A lone phenylalanine sat among the aliphatic side chains of the binding site on the target, a YolD-like family protein from Bacillaceae, with acidic residues close by. The binder was a helical minibinder of 84 residues.

Target sequence: MAIRDRGKIKWAAAYLQPEQAKMQRDLWLDTERIRKPIIDEHQAEEFDLRIIYSMEYNHSVKLTVWDDGFIHDINGRVHYVDPITHKLHIEVKPGEFERVAFDSVVGVKVVD

Starting binder: GREEIERMYERLLRMLEDSGIEDRKELRMLRRDILWGRAQYRRIMRQTRDPRERRRADRMAREMGAILLALLREAMREQRRRQQ

In silico complex, binder last:
């Protein structure tokens, strides 16, 4: 997936001509979208347990995340789990955090 | 201290087991939330000996416990309404 930068660098000039550049990007992105992977109950439970284990023993995880048709990986340590907002707070670098919605997670691997 | 926080999480799990909630997905999500909160607390307590940080972890755990209790009580009220 080549969407890690939705073209902020590549599309700086397009931001000056927004209608044409946006339409072209939107058409291209639509051809790349995939449906959300189906996670059955056994997989969901296994992912829950892997996160529990990684949090307790402070292991790194690789989270596979689906967001609006695209998959990417987030690597780091689960720092905090917010049951109100339903987000994991992942420390990807010392002092740098990404928030990941519970329901966006389609894969969990514990990394030592 | 730690013993009180561990008893708090154990009590939440027992309440969930006795809750009467029939929706399996909701049960899994509530159980997950309780266990994730406890795992976070255990990690912090393993990582630091600083009394100030441990007291902060206790306060955070009590706040988390209150949130989880409120979520569990709401789910139990909703289940009771469905049965009537």
């Amino acid at each position: 997936m080549a969407i890690r930068d939705r073209g902020k660098i590549k599309w700086a000039a397009a931001y000056l001509q927004p209608e044409q550049a946006k339409m072209q990007r939107d058409l291209w992105l639509d051809t790349e979208r995939i449906r959300k992977p189906i996670i059955d109950e056994h997989q969901a439970e296994e992912f829950d347990l892997r996160i529990i284990y990684s949090m307790e023993y402070n292991h790194s995880v690789k989270l596979t995340v689906w967001d609006d048709g695209f998959i990417h990986d987030i690597n780091g340590r689960v720092h905090y789990v917010d049951p109100i907002t339903h987000k994991l707070h992942i420390e990807v670098k010392p002092g740098e955090f990404e928030r990941v919605a519970f329901d966006s997670v389609v894969g969990v691997k514990v990394v030592d | 201290g730690r013993e009180e926080i561990e008893r708090m999480y154990e009590r939440l799990l027992r309440m969930l087991e006795d809750s009467g909630i029939e929706d399996r997905k909701e049960l899994r999500m509530l159980r997950r939330d309780i266990l994730w909160g406890r795992a976070q607390y255990r990690r912090i307590m393993r990582q630091t000996r600083d009394p100030r940080e441990r007291r902060r972890a206790d306060r955070m755990a009590r706040e988390m416990g209150a949130i989880l209790l409120a979520l569990l009580r709401e789910a139990m009220r909703e289940q009771r309404r469905r049965q009537q």

The structures and the outcomes described here were all computed from models of the interface, and none was measured.

At the start, the binder's second helix laid W36 against target F102 and its hydrophobic neighbours, while arginines along that helix paired with target E41, D48 and E56. The third helix covered target Y80, P83 and I84. Each mutant was built on and compared with the baseline, meaning the best design up to that point.

## Mutant 1: M64W

Binder M64, in the third helix, lay against target Y80 and P83. Under M64W, predicted binding was worse, so methionine stayed. The tryptophan kept Y80 but lost P83, and binder W36 lost its contact and backbone hydrogen bond with target D48. A rigid indole probably fitted less well than a flexible chain, disturbing the neighbouring helix too.

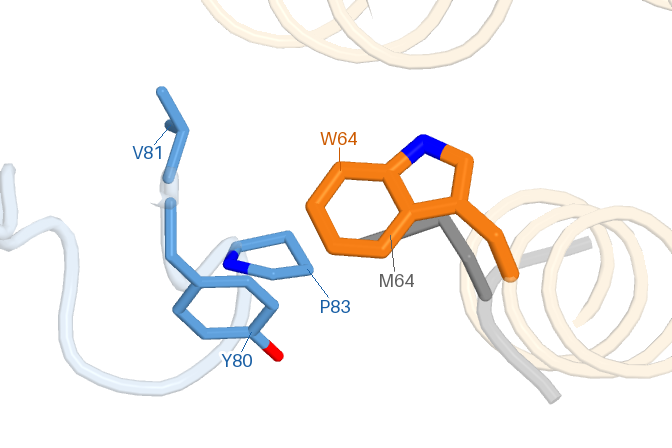
M64W beside target Y80, V81 and P83, with the old side chain gray, the new one orange and target residues blue. Dashes in these pictures mark polar contacts in a single prediction; a bond that most other predictions lack is treated as absent in the text.

## Mutant 2: R42E

Binder R42, in the second helix, formed a salt bridge with target E56. With R42E, the modelled interaction was disfavoured, and the baseline stood. The glutamate found no stable partner, and binder R46 also lost its bridge to E56. Repulsion between the carboxylates was the likely cause.

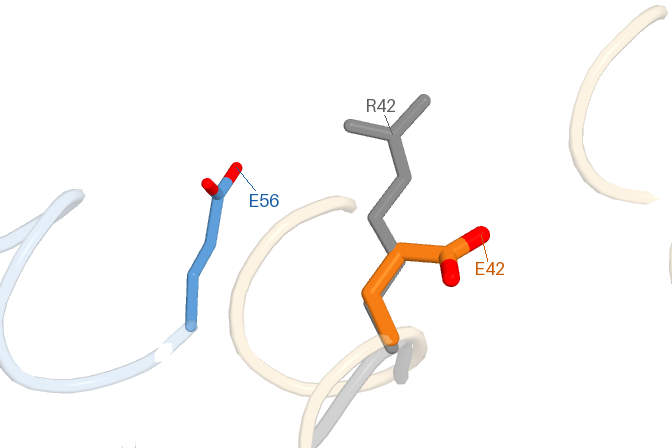
R42E with target E56.

## Mutant 3: Q40T

Binder Q40 reached from the second helix to target M55 and Y80. The model suggested that Q40T hindered recognition, and it was dropped. Threonine held on to M55 alone, presumably because its short, branched side chain could not span the gap to the strand bearing Y80.

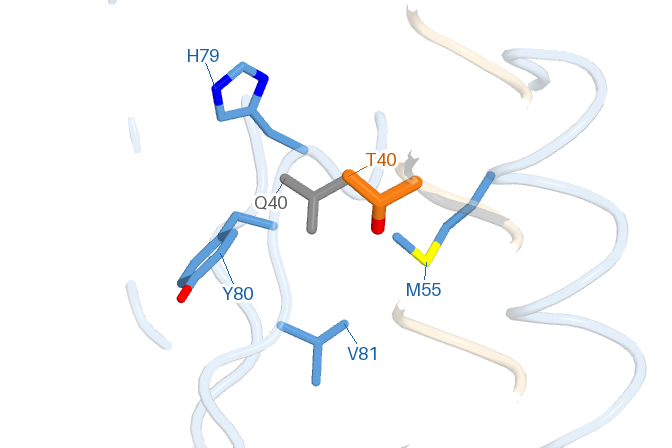
Q40T near target M55, H79, Y80 and V81.

## Mutant 4: W36R

Binder W36 contacted target I51, I52, M55, V81, L88 and F102, and hydrogen-bonded to the backbone of D48. For W36R, predicted affinity was far lower than the baseline's, so tryptophan remained. Arginine made a salt bridge with D48 but gave up L88, F102 and the hydrogen bond. The ion pair apparently could not repay the cost of placing a charge in a hydrophobic patch and leaving part of it less covered.

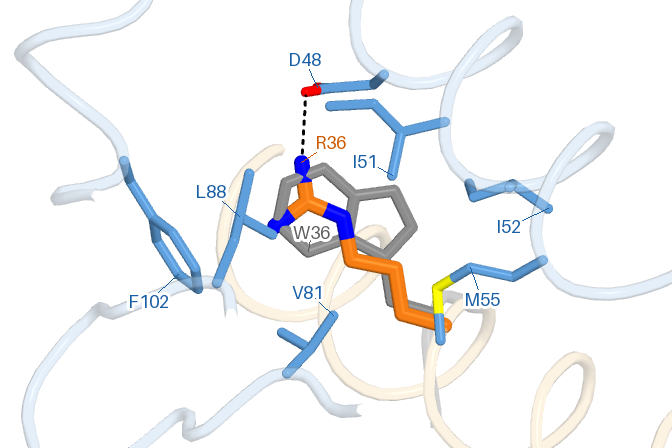
W36R among target D48, I51, I52, M55, V81, L88 and F102.

## Mutant 5: R43V

Binder R43, late in the second helix, touched target M55, E56, N58 and H79, with a hydrogen bond to the H79 backbone. Under R43V, computed binding was worse, and the substitution was set aside. Valine retained only M55, suggesting that this position needed length and a polar tip.

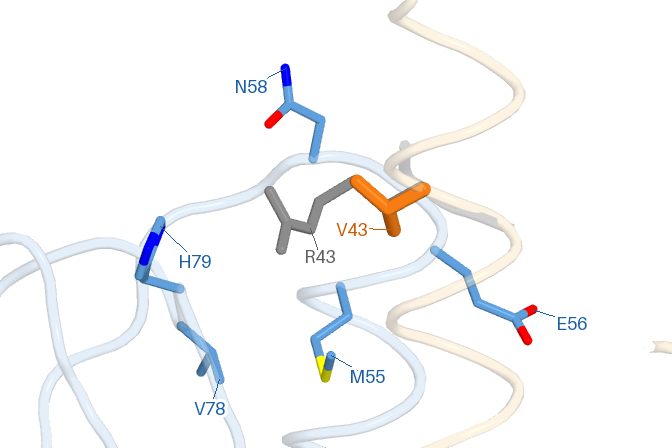
R43V with target M55, E56, N58, V78 and H79.

## Mutant 6: L35F and Q47A

In the binder's second helix, L35 rested on target I52 and Q47 only grazed target N58. With L35F and Q47A together, the predicted interaction was essentially unaffected, and neither was kept. Phenylalanine still met just I52, and alanine made no lasting contact, so the interface seemed to gain and lose little.

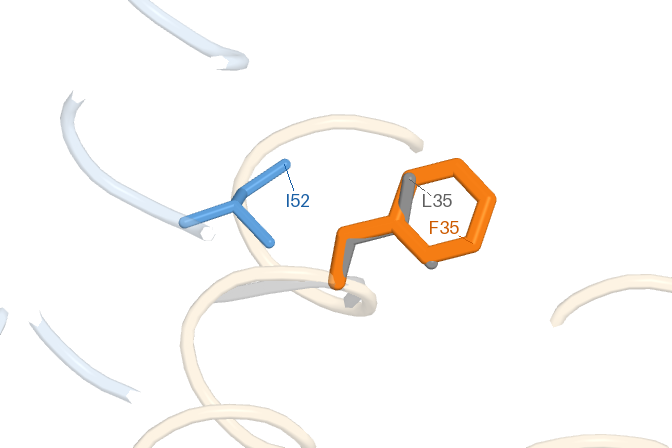
L35F against target I52.

## Mutant 7: D33M

Binder D33, in the second helix, sat against P83 in a target loop. The model suggested that D33M enhanced recognition, and this became the baseline. Methionine kept P83 and reached target F102. Nearby, binder M29 picked up target H86 and F102, and binder R32 formed a salt bridge with target D48. A nonpolar chain probably suited the proline and phenylalanine rings better than a carboxylate, which is costly to strip of water.

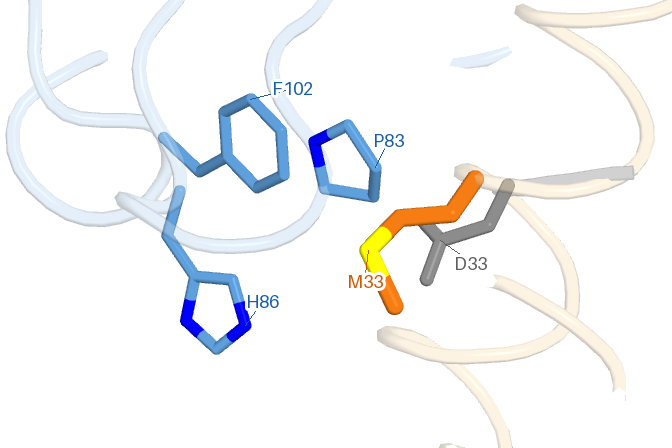
D33M beside target P83, H86 and F102.

## Mutant 8: L35Y

Binder L35 still touched only target I52. For L35Y, predicted affinity was similar to the baseline's, and leucine stayed. Tyrosine made the same contact and no other, so, as with phenylalanine, the ring appeared to have nothing further within reach.

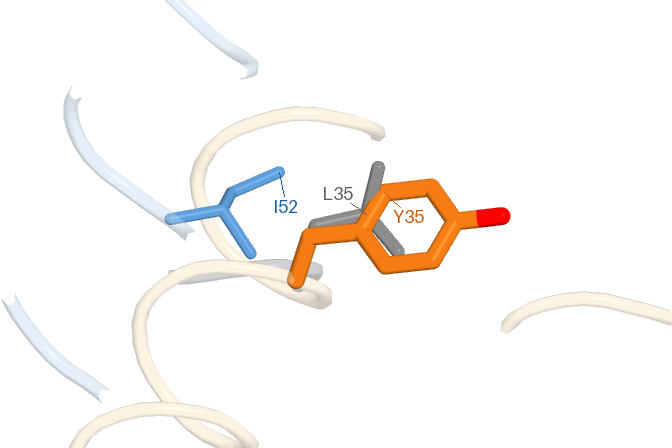
L35Y against target I52.

## Mutant 9: I67W

Binder I67, in the third helix, lay on the target loop at P83 and I84. Under I67W, modelled binding was far worse, and the mutant was discarded. Tryptophan touched the same residues, so the contacts did not explain the drop; crowding by the larger ring was one possibility.

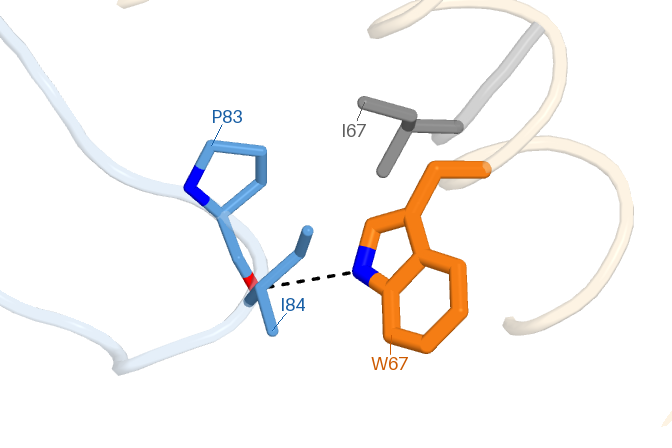
I67W at target P83 and I84.

## Mutant 10: M33A

Binder M33 spanned target P83 and F102. With M33A, the computed interaction was disfavoured, so methionine was retained. Alanine merely brushed P83, and both it and binder M29 fell short of F102. This implied that the benefit of D33M depended on the methionine's nonpolar reach, beyond simply removing a charge.

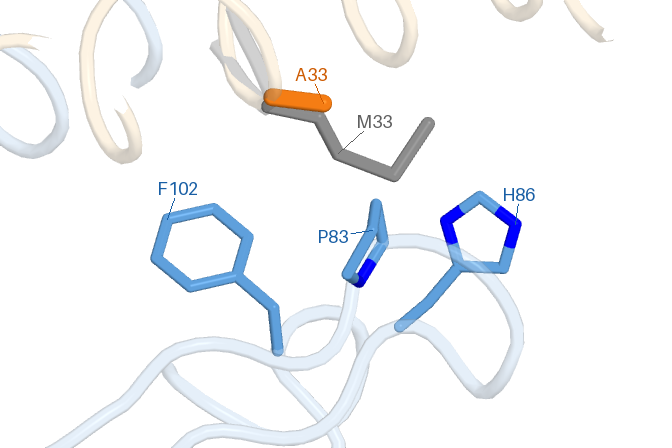
M33A beside target P83, H86 and F102.

## Mutant 11: R42P

Binder R42 was still paired with target E56. The model suggested that R42P severely hindered recognition, and arginine stayed. Proline made no persistent contact, and binder A39 shifted from target I52 and E56 to M55. Like glutamate, proline forfeited the salt bridge, but lacking a backbone amide hydrogen it probably distorted the helix as well.

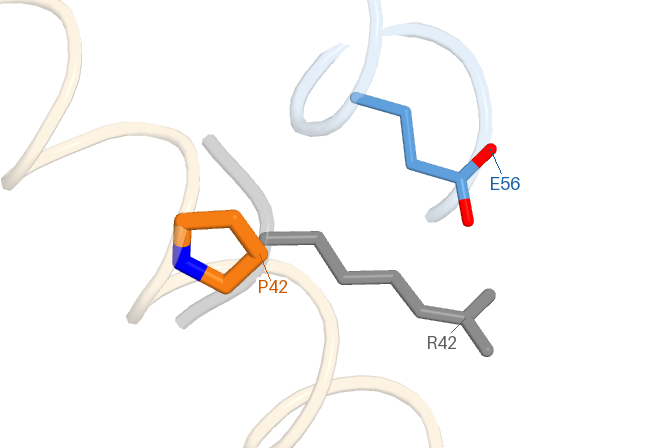
R42P with target E56.

## Mutant 12: R32F and R43K

Binder R32 touched target F102 and formed salt bridges with D48 and D103. Binder R43 lay along target M55, E56 and N58 and hydrogen-bonded to the backbone of V78 and H79. For R32F with R43K, predicted affinity was higher, and the pair became the baseline.

F32 gave up the salt bridges and settled against target D48, I51, I52, V81, L88 and F102, much of the surface first held by binder W36, which now lost D48. K43 exchanged the strand hydrogen bonds for ones to target N58 and the M55 backbone. Burial of the phenyl ring was a plausible source of the gain, although neither substitution was tested alone.

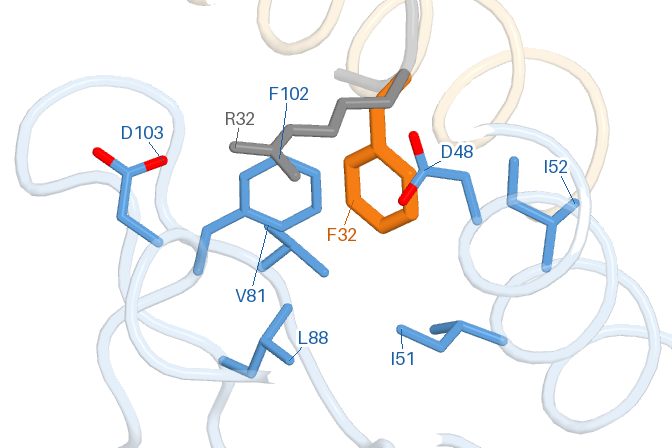
R32F among target D48, I51, I52, V81, L88, F102 and D103.

## Mutant 13: F32K

Binder F32 now occupied the hydrophobic patch around target I51, V81 and F102. Under F32K, predicted binding was far worse, and phenylalanine was kept. Lysine formed a salt bridge with target D48 but lost all the hydrophobic partners. As with W36R, pairing with D48 seemed a poor exchange for covering the patch.

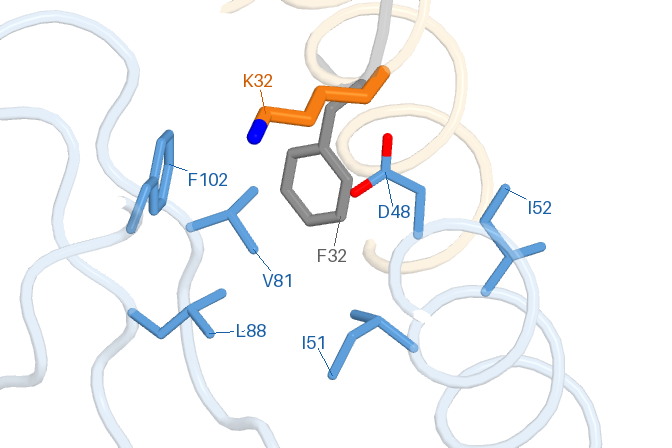
F32K among target D48, I51, I52, V81, L88 and F102.

## Mutant 14: M29Q and F32I

Binder M29 touched target H86 and F102, a helical turn from where binder F32 filled the patch. With M29Q and F32I, the modelled interaction was strongly disfavoured, and neither went forward. Glutamine hydrogen-bonded to H86 but lost F102, while isoleucine reached only target D48 and F102. Both reduced nonpolar coverage, the likely cause, though their shares could not be separated.

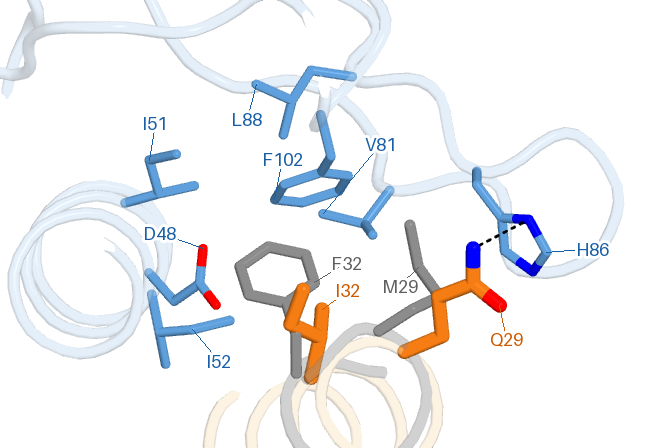
F32I and M29Q with target D48, I51, I52, V81, H86, L88 and F102.

## Mutant 15: W36A

With F32 alongside it, binder W36 lay across target I52, M55 and the strand from V78 to V81. The model suggested that W36A enhanced recognition, making it the new baseline. Alanine kept M55 and V81. Binder M33 gained target H86 and binder R42 recovered its salt bridge with target E56, although binder K43 lost its hydrogen bonds and F32 lost target L88.

Once F32 held the patch, the indole may have become surplus bulk whose removal let the helix settle. W36R, by contrast, had introduced a charge when no F32 was there to compensate.

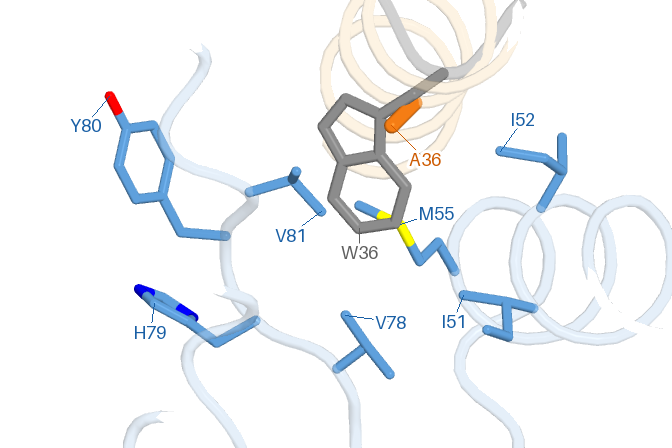
W36A near target I51, I52, M55, V78, H79, Y80 and V81.

## Mutant 16: A36I

Binder A36 contacted target M55 and V81. For A36I, computed affinity was similar to the baseline's, so alanine stayed. Isoleucine added target I51 and I52, but binder F32, M64 and I67 lost target V81, Y80 and I84, respectively. The gains and losses seemed to cancel.

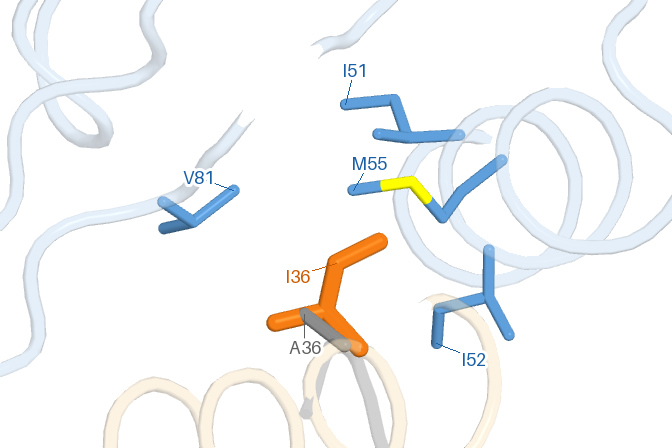
A36I near target I51, I52, M55 and V81.

## The resulting design

The best design was mutant 15, carrying R32F, D33M, W36A and R43K. Its predicted binding was far better than the starting binder's, and its interface was modelled with confidence.

Final binder: GREEIERMYERLLRMLEDSGIEDRKELRMLRFMILAGRAQYRKIMRQTRDPRERRRADRMAREMGAILLALLREAMREQRRRQQ

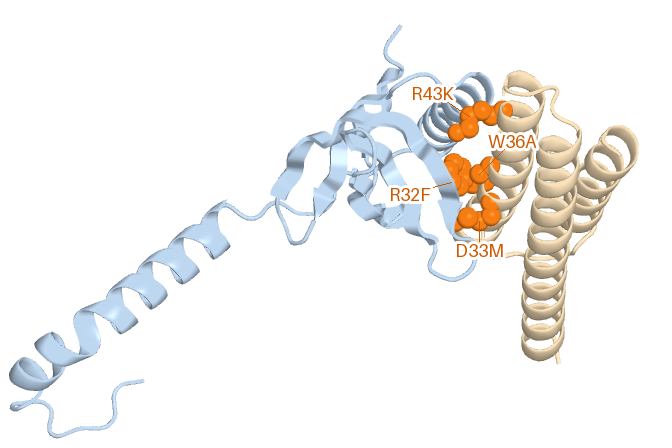
The whole final complex, with the target pale blue, the binder pale orange and side chains that differ from the start as orange spheres.

## What the target wanted

Above all, the predictions favoured an aromatic ring on the target's hydrophobic patch of I51, I52, V81 and F102. Binder F32 supplied it in the best design, with the long, nonpolar M29 and M33 extending coverage towards target H86 and P83. With F32 present, binder position 36 did well with alanine or isoleucine in place of tryptophan. Binder position 35 tolerated leucine or an aromatic.

Around that core, the models favoured long polar side chains on the binder: arginine at 42 facing target E56, lysine or arginine at 43 and, at least in the starting design, glutamine over threonine at 40. Binder R24 and R28 formed salt bridges with target E41 and D48 but were never varied. On the third helix, binder M64 and I67 suited target Y80, P83 and I84 better than tryptophan did.

The predictions argued against charges in the hydrophobic patch, short side chains at binder positions 33 and 43, an acid opposite target E56, and proline within the main binding helix.